# Minibinder side chains against a GNAT family acetyltransferase

The target was a GNAT family acetyltransferase from Pseudomonadota.

Target sequence: MLPACSVPSGPMPTLRRYRPADAAALADLYARSVRHYGPRAYTPAQVEVWAATADIARTAARCSDGRWVVVAQDAAGTVLGFAELEADGHLDMLYVAPDAEGLHVGARLYAALETHARNQGMRRLFVEASELARPLFERRGFTLLGRNDLVLDGVGIHNYQMEKRL

Starting minibinder: SEVERAKARLREAYERWLAGDGDDVERAREGRRVRELFPGPTARAAVRRLAQESPLMQRFLQLAGYRII

Folding the sequences together gives this model.
Amino acid sequence: MLPACSVPSGPMPTLRRYRPADAAALADLYARSVRHYGPRAYTPAQVEVWAATADIARTAARCSDGRWVVVAQDAAGTVLGFAELEADGHLDMLYVAPDAEGLHVGARLYAALETHARNQGMRRLFVEASELARPLFERRGFTLLGRNDLVLDGVGIHNYQMEKRL
Amino acid sequence: SEVERAKARLREAYERWLAGDGDDVERAREGRRVRELFPGPTARAAVRRLAQESPLMQRFLQLAGYRII
Repeated sequence: MLPACSVPSGPMPTLRRYRPADAAALADLYARSVRHYGPRAYTPAQVEVWAATADIARTAARCSDGRWVVVAQDAAGTVLGFAELEADGHLDMLYVAPDAEGLHVGARLYAALETHARNQGMRRLFVEASELARPLFERRGFTLLGRNDLVLDGVGIHNYQMEKRL
Repeated sequence: SEVERAKARLREAYERWLAGDGDDVERAREGRRVRELFPGPTARAAVRRLAQESPLMQRFLQLAGYRII
């Protein structure tokens, strides 16, 4: 008898395509992930303006605009993460729930996204990576192109423009 | 350029919004229309540039369905 998996307590998470009913869960996961991981590299003000961009209607509209959206879930159907890829190679979203930290969900989502990109004949992936995401993309062979500085709701915040040739 | 045309279209919608024309449905419709008229990279570049002009423009773009971050 194999011991129970510590998280998500059971078999490996499954990956599936987005469904419209997922929009609320994805918006909630986005905000929770930002508030959980963001403080590791961003000020409280930066984390709050970032997390406050979560919106169910915007998530639904974005995930239904023809982009490729994959969702990771546990055996109970709880959403553990998601990723979004646009037809031009833009990796728009890659988020993992706080409860799934350290479970390789992000790695599995990214691997599925890259496989899909290659299957579609895409020649390049690009991303605007947070401080938290930057090392993950560097390990995946992305090259740093530069820093993006922006002002969001009066708060200065940054991310990194990165790309990978396929 | 195509980015400048996308910016102009978004700015036109923004000015109508400032004037009090339309409601939430109208704003969402204008954002969708721009996404239909311009390639994704073009729309993203236009949005990025416009979002830095003022907080009110940034708010409009979010209401029109665009990510700022």

All structures and effects on binding were computed, and none was measured in an experiment.

## The binder's third and fourth helices

The first mutant carried L63D, in the binder's fourth helix, where the leucine had made no consistent contact with the target. Predicted affinity was higher than for the starting design, and this mutant became the current lead. The aspartate formed a salt bridge with target R58, and binder Q62 now rested against the same arginine. Pairing opposite charges probably accounted for the gain.

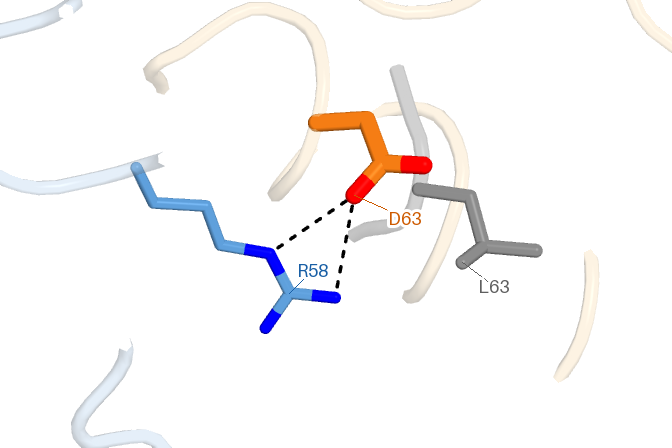
L63D beside target R58, with the old side chain in gray, the new one in orange and target residues in blue. In every panel, a dashed line is a polar contact in that particular model; some don't hold up in repeat predictions, and the text doesn't count them.

Q52F replaced a third-helix glutamine that lay against target L150 and hydrogen-bonded to the backbone of target V151. Computed binding went down. The mutant could not be placed reliably on the target, so its contacts were unknown. Phenylalanine may have been too bulky here, and it lacks the amide needed for that hydrogen bond.

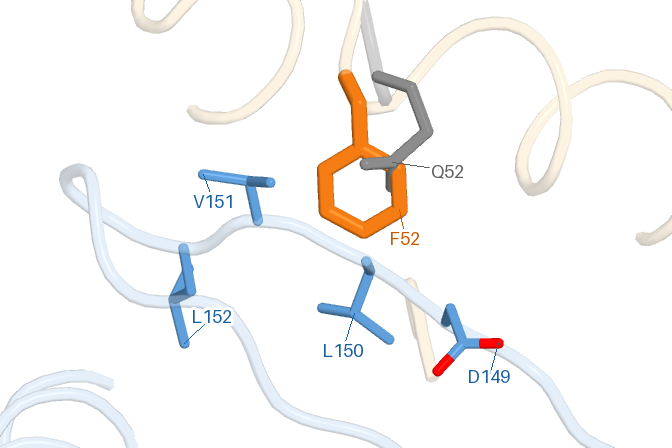
Q52F superimposed on the lead's pose, near target L150, V151 and L152.

In the fourth helix, Q58R changed another glutamine bonded to the backbone of target V151, this one also touching target L152. By the model, the mutant was far less likely to bind, and no dependable arrangement of the complex emerged. Backbone hydrogen bonds demand precise geometry, which the longer, charged arginine probably could not supply.

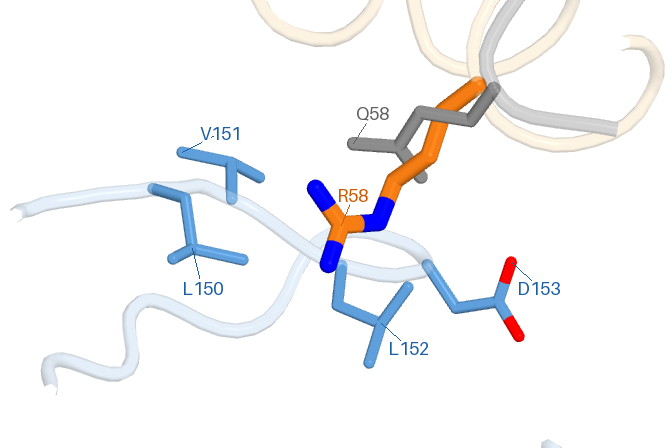
Q58R overlaid on the lead's pose, with target V151, L152 and D153.

R44D reversed the charge of a third-helix arginine that formed salt bridges with target E86 and D88 and leaned on target H90 and F126. Predicted affinity was much lower, with the binder's position left uncertain. An aspartate facing two target carboxylates would probably be repelled.

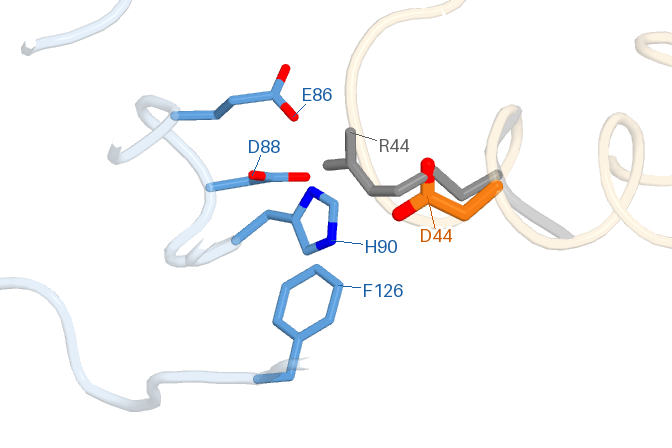
R44D placed on the lead's pose, among target E86, D88, H90 and F126.

R59M removed a fourth-helix positive charge that sat close to another, target R58. Computed binding went down sharply, and the model found no convincing fit. Separating like charges would ordinarily be expected to help, so the contacts did not explain this result.

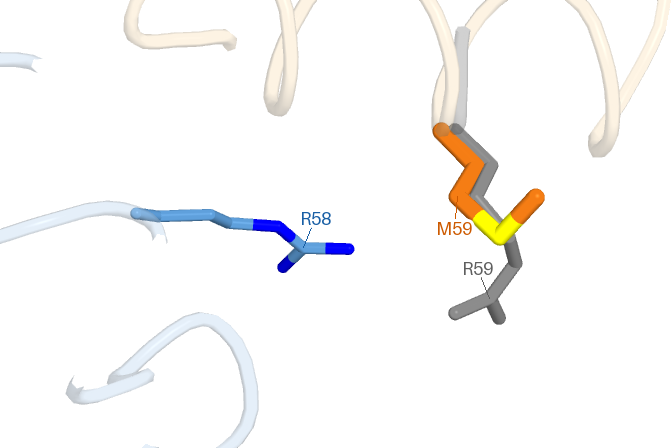
R59M on the binder, next to target R58.

R32Y+Q58L+R59V altered the same two fourth-helix residues together with binder R32, which grazed target A61 from the second helix. This combination was much less likely to bind, by the model, and had no well-defined placement. Leucine could not reproduce the glutamine's hydrogen bond to target V151, a plausible cause, although the three effects could not be separated.

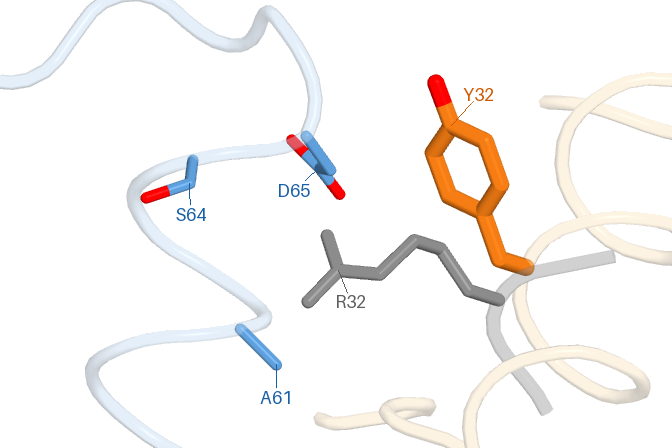
R32Y superimposed on the lead's pose, near target A61, S64 and D65.

## The binder's tail and the target's acidic patch

I69F changed the binder's C-terminal residue, an isoleucine nestled against target W50, L152 and I157. Predicted affinity was much higher, making L63D+I69F the current lead. The phenylalanine kept those partners and also reached target Y42, L150, H158 and N159, suggesting that the larger ring filled a mostly hydrophobic pocket more completely. Elsewhere, binder R67 gained a salt bridge with target E128, and binder Q58 recovered a hydrogen bond to the backbone of target D153 that had disappeared with L63D.

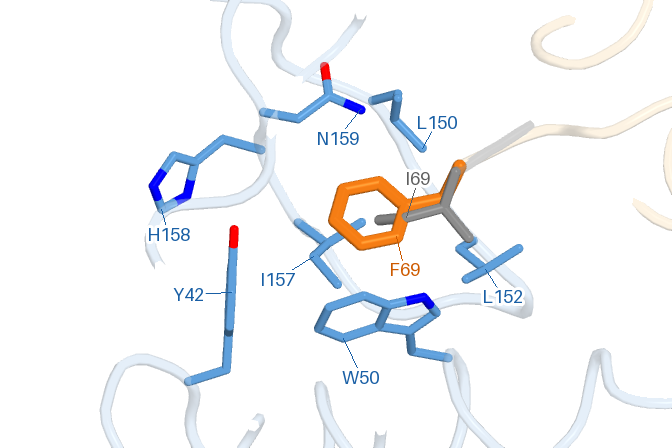
I69F among target Y42, W50, L150, L152, I157, H158 and N159.

Also in the tail, R67D replaced an arginine that paired with target D92 and E128, hydrogen-bonded to the D92 backbone and touched target M93. Computed binding went far down. The aspartate still touched M93 but brought a negative charge close to D92, so repulsion had probably replaced attraction. Binder R35 and P41 also lost packing against target D65 and D88, respectively.

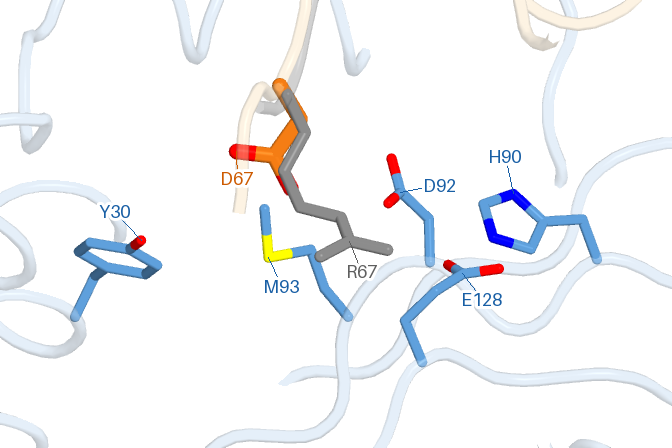
R67D with target D92, M93 and E128.

R35K+R44L+R67Y exchanged three binder arginines that each faced target acids: R35 in the second helix paired with D65, R44 with E86 and D88, and R67 with D92 and E128. The model rated this mutant far less likely to bind. The binder shifted, with K35 bridging target D65 and E86, L44 resting on target H90 and F126, and Y67 hydrogen-bonding to target Y30, W50 and Y95. These contacts apparently did not make up for the lost salt bridges and the packing lost at binder P41 and Q52.

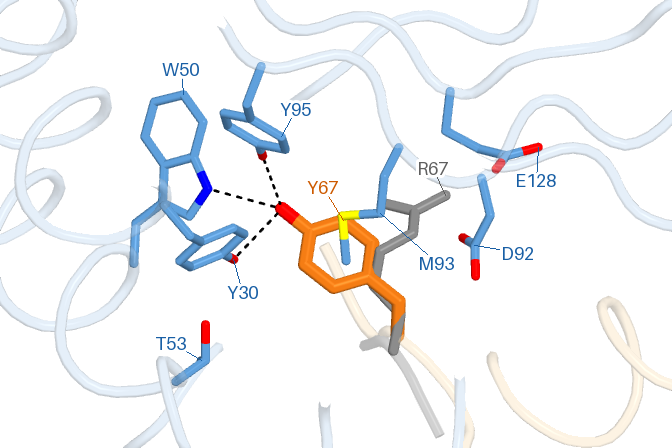
R67Y with target Y30, W50, D92, M93 and Y95.

P41I+R67I+F69M changed the tail arginine, the pocket phenylalanine and a third-helix proline that lay against target E86 and D88. Predicted affinity was far lower, and the complex was too uncertain to interpret. A flexible methionine may have filled the pocket less well than the ring, but it was not tested alone.

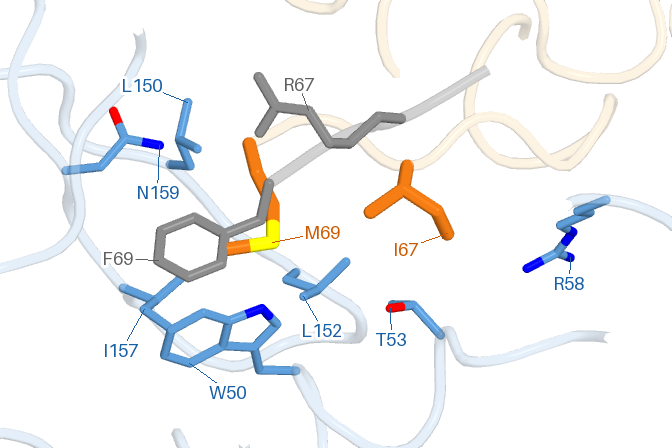
F69M and R67I, with target W50, T53, R58, L150, L152 and I157.

## The target's strands and neighboring surfaces

R48K kept the charge of a third-helix residue that formed a salt bridge with target E128. Computed binding was essentially unchanged, and the current lead kept its arginine. The lysine gave up the bridge and only brushed target N148, which suggested that this ion pair contributed little.

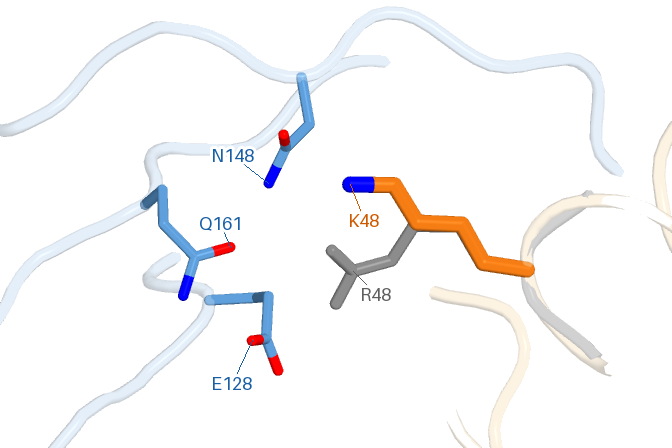
R48K near target E128, N148 and Q161.

R35N+P41Y+Q62Y replaced the arginine paired with target D65, the proline on target E86 and D88, and a fourth-helix glutamine that met target R58 through packing and a backbone hydrogen bond. The result was a much lower predicted affinity. Binder Y62 lay against target T53, R58 and L152, but binder N35 had no lasting partner and Y41 scarcely reached target D88. Losses along the acidic patch may have outweighed the new packing.

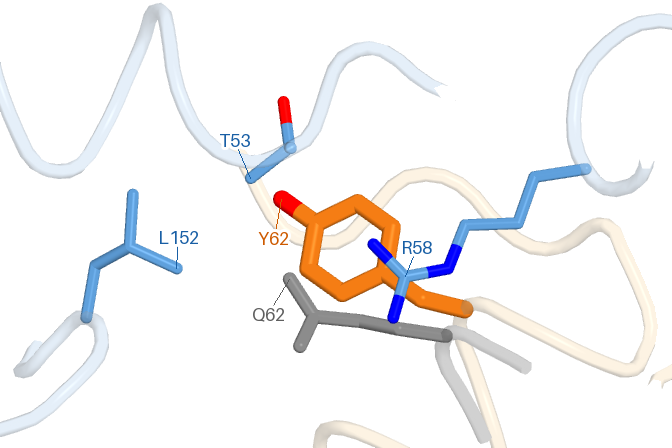
Q62Y with target T53, R58 and L152.

Q52M+Q58V+F69Y substituted both glutamines that bonded to the target backbone around V151 and added a hydroxyl to the ring in the pocket. Computed binding went down steeply, leaving no trustworthy structure of the complex. The missing amides were one possible cause and a buried hydroxyl another, so the effect of tyrosine itself remained open.

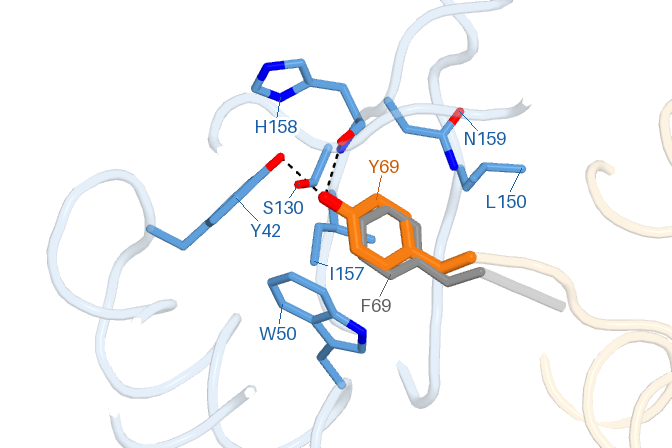
F69Y among target Y42, W50, S130, L150, I157 and N159.

P41L+R44M+R67A put nonpolar side chains at two binder positions facing target E86 and D88 and at one facing target D92 and E128. Binding was far less likely, by the model, which could not settle on an orientation. Removing two positive charges opposite an acidic surface, with no new polar group to compensate, probably contributed.

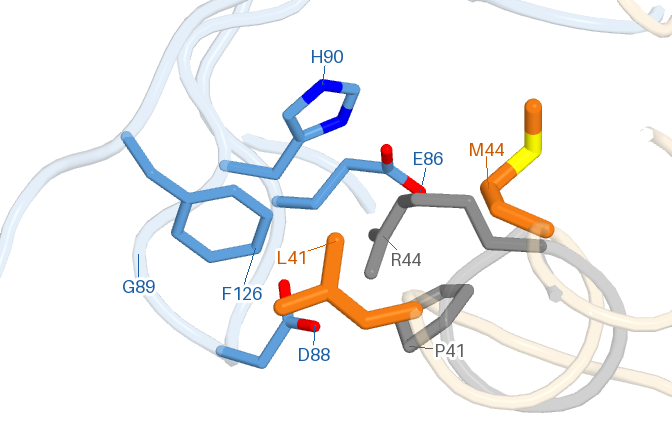
R44M and P41L overlaid on the lead's pose, near target E86, D88, H90 and F126.

R67Q put a neutral amide in place of the tail arginine that bridged target D92 and E128. Predicted affinity was lower. The glutamine stayed against target M93 and hydrogen-bonded to target Y30, but the salt bridges were gone. The loss was milder than with aspartate, as would be expected if an uncompensated loss of attraction cost less than outright repulsion.

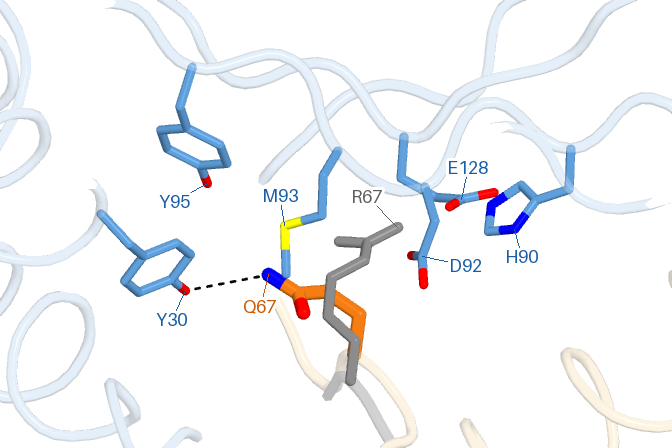
R67Q with target Y30, D92, M93 and E128.

## The hydrophobic pocket and the charged contacts

F69A cut the binder's terminal ring, which had reached from target Y42 and W50 to L150 and I157, down to a methyl group. Computed binding went down by a wide margin, and no reliable bound position remained. The alanine presumably left the pocket largely empty.

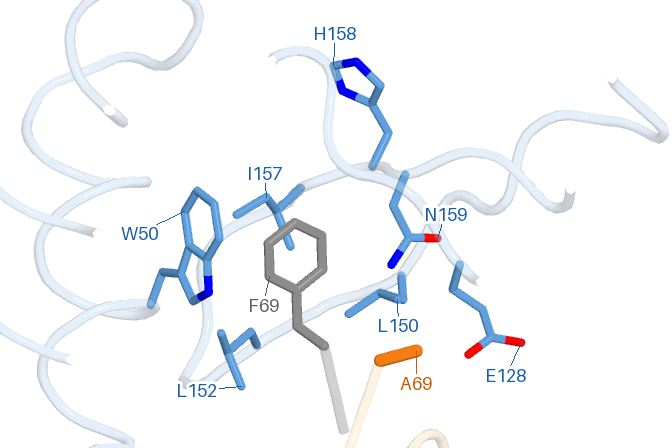
F69A placed on the lead's pose, with target W50, L150, L152 and I157.

R35N+Q62W+F69Q changed the binder residues that met target D65, target R58 and the pocket, respectively. This mutant was far less likely to bind, by the model, and its contacts could not be assigned. A polar glutamine probably suited the hydrophobic pocket poorly, although the other substitutions may have added to the loss.

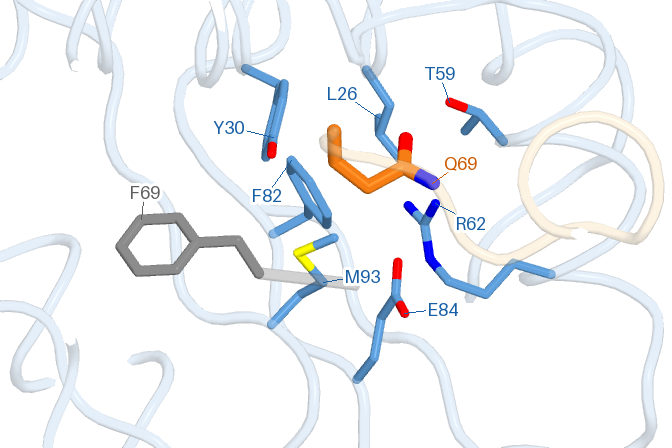
F69Q superimposed on the lead's pose, with target L26, Y30, F82 and M93.

R35K+P41D+R67V replaced the arginine paired with target D65, the proline on target E86 and D88, and the arginine paired with target D92 and E128. Computed binding went up, and all three substitutions entered the current lead. Binder K35 bridged target D65 and E86, while remaining near the like charge of the target's own R67. Binder D41 formed a salt bridge with target R124, and binder V67 sat against target R62, D92 and M93.

Neighboring contacts changed too. Binder R44 lost its salt bridges and its hydrogen bond to target H90, whereas binder R32 came to rest on target D65, binder G40 made a backbone hydrogen bond to target D88, and binder R48 bonded to target N148. The new network apparently more than repaid the lost ion pairs, but no single substitution could be credited.

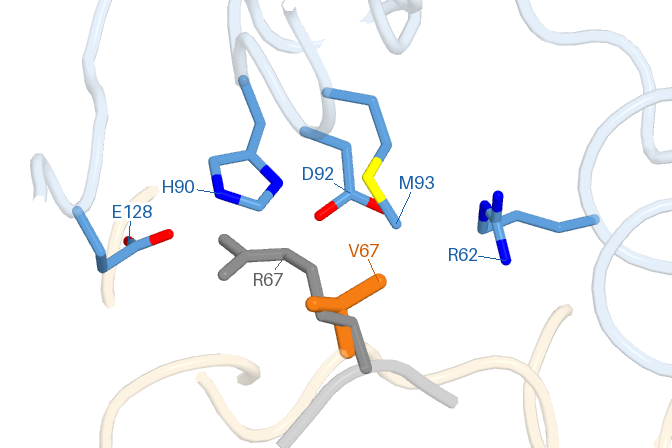
R67V with target R62, D92, M93 and E128.

D41W+R48N+F69V changed the aspartate paired with target R124, the arginine hydrogen-bonded to target N148 and Q161, and the ring in the pocket. Predicted affinity was much lower, and the binder had no credible placement. Valine was probably too small for the pocket, and losing the polar contacts may have compounded the effect.

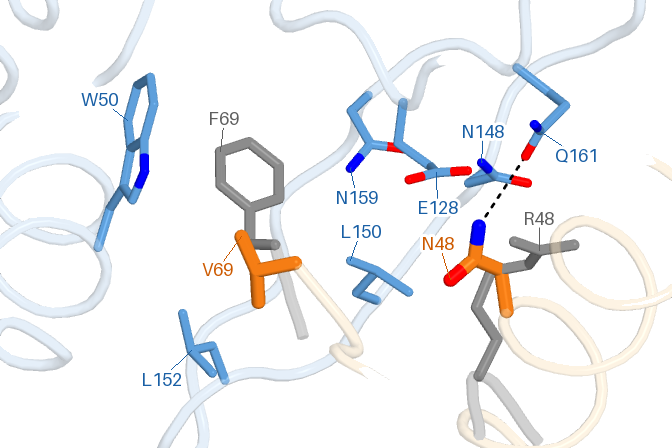
F69V and R48N, with target W50, N148, L150, L152 and Q161.

## The whole interface

The best design was R35K+P41D+L63D+R67V+I69F. Its predicted affinity was much higher than that of the starting design, and its interface was modeled with confidence.

Final sequence: SEVERAKARLREAYERWLAGDGDDVERAREGRRVKELFPGDTARAAVRRLAQESPLMQRFLQDAGYVIF

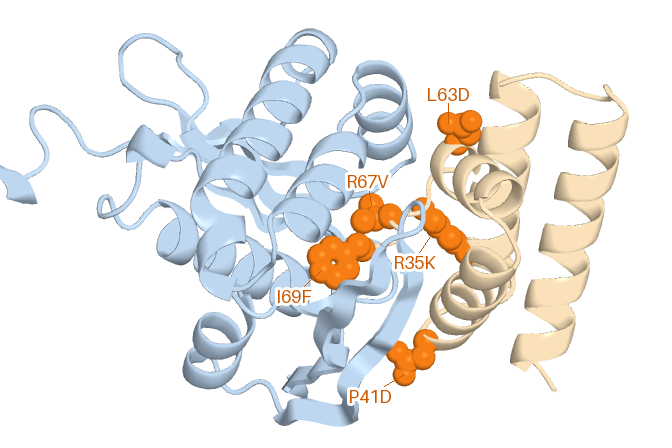
The whole final complex, with the target in pale blue, the binder in pale orange and side chains that differ from the start as orange spheres.

The predictions most clearly favored phenylalanine at binder position 69, in the pocket lined by target Y42, W50, L150, L152 and I157. They also favored glutamine at binder position 58, bonded to the target backbone at V151 and D153, and aspartate at position 63, opposite target R58. Lysine at binder position 35 facing target D65 and E86, aspartate at 41 facing target R124, and a compact valine at 67 against target M93 were favored as a set. Position 48 accepted either arginine or lysine in the design where they were compared.

The predictions argued against acidic side chains at binder positions 44 and 67, which faced target acids, and against small or polar residues at 69. They also disfavored replacing binder Q52 with phenylalanine or R59 with methionine, although neither position made a steady contact in the final complex.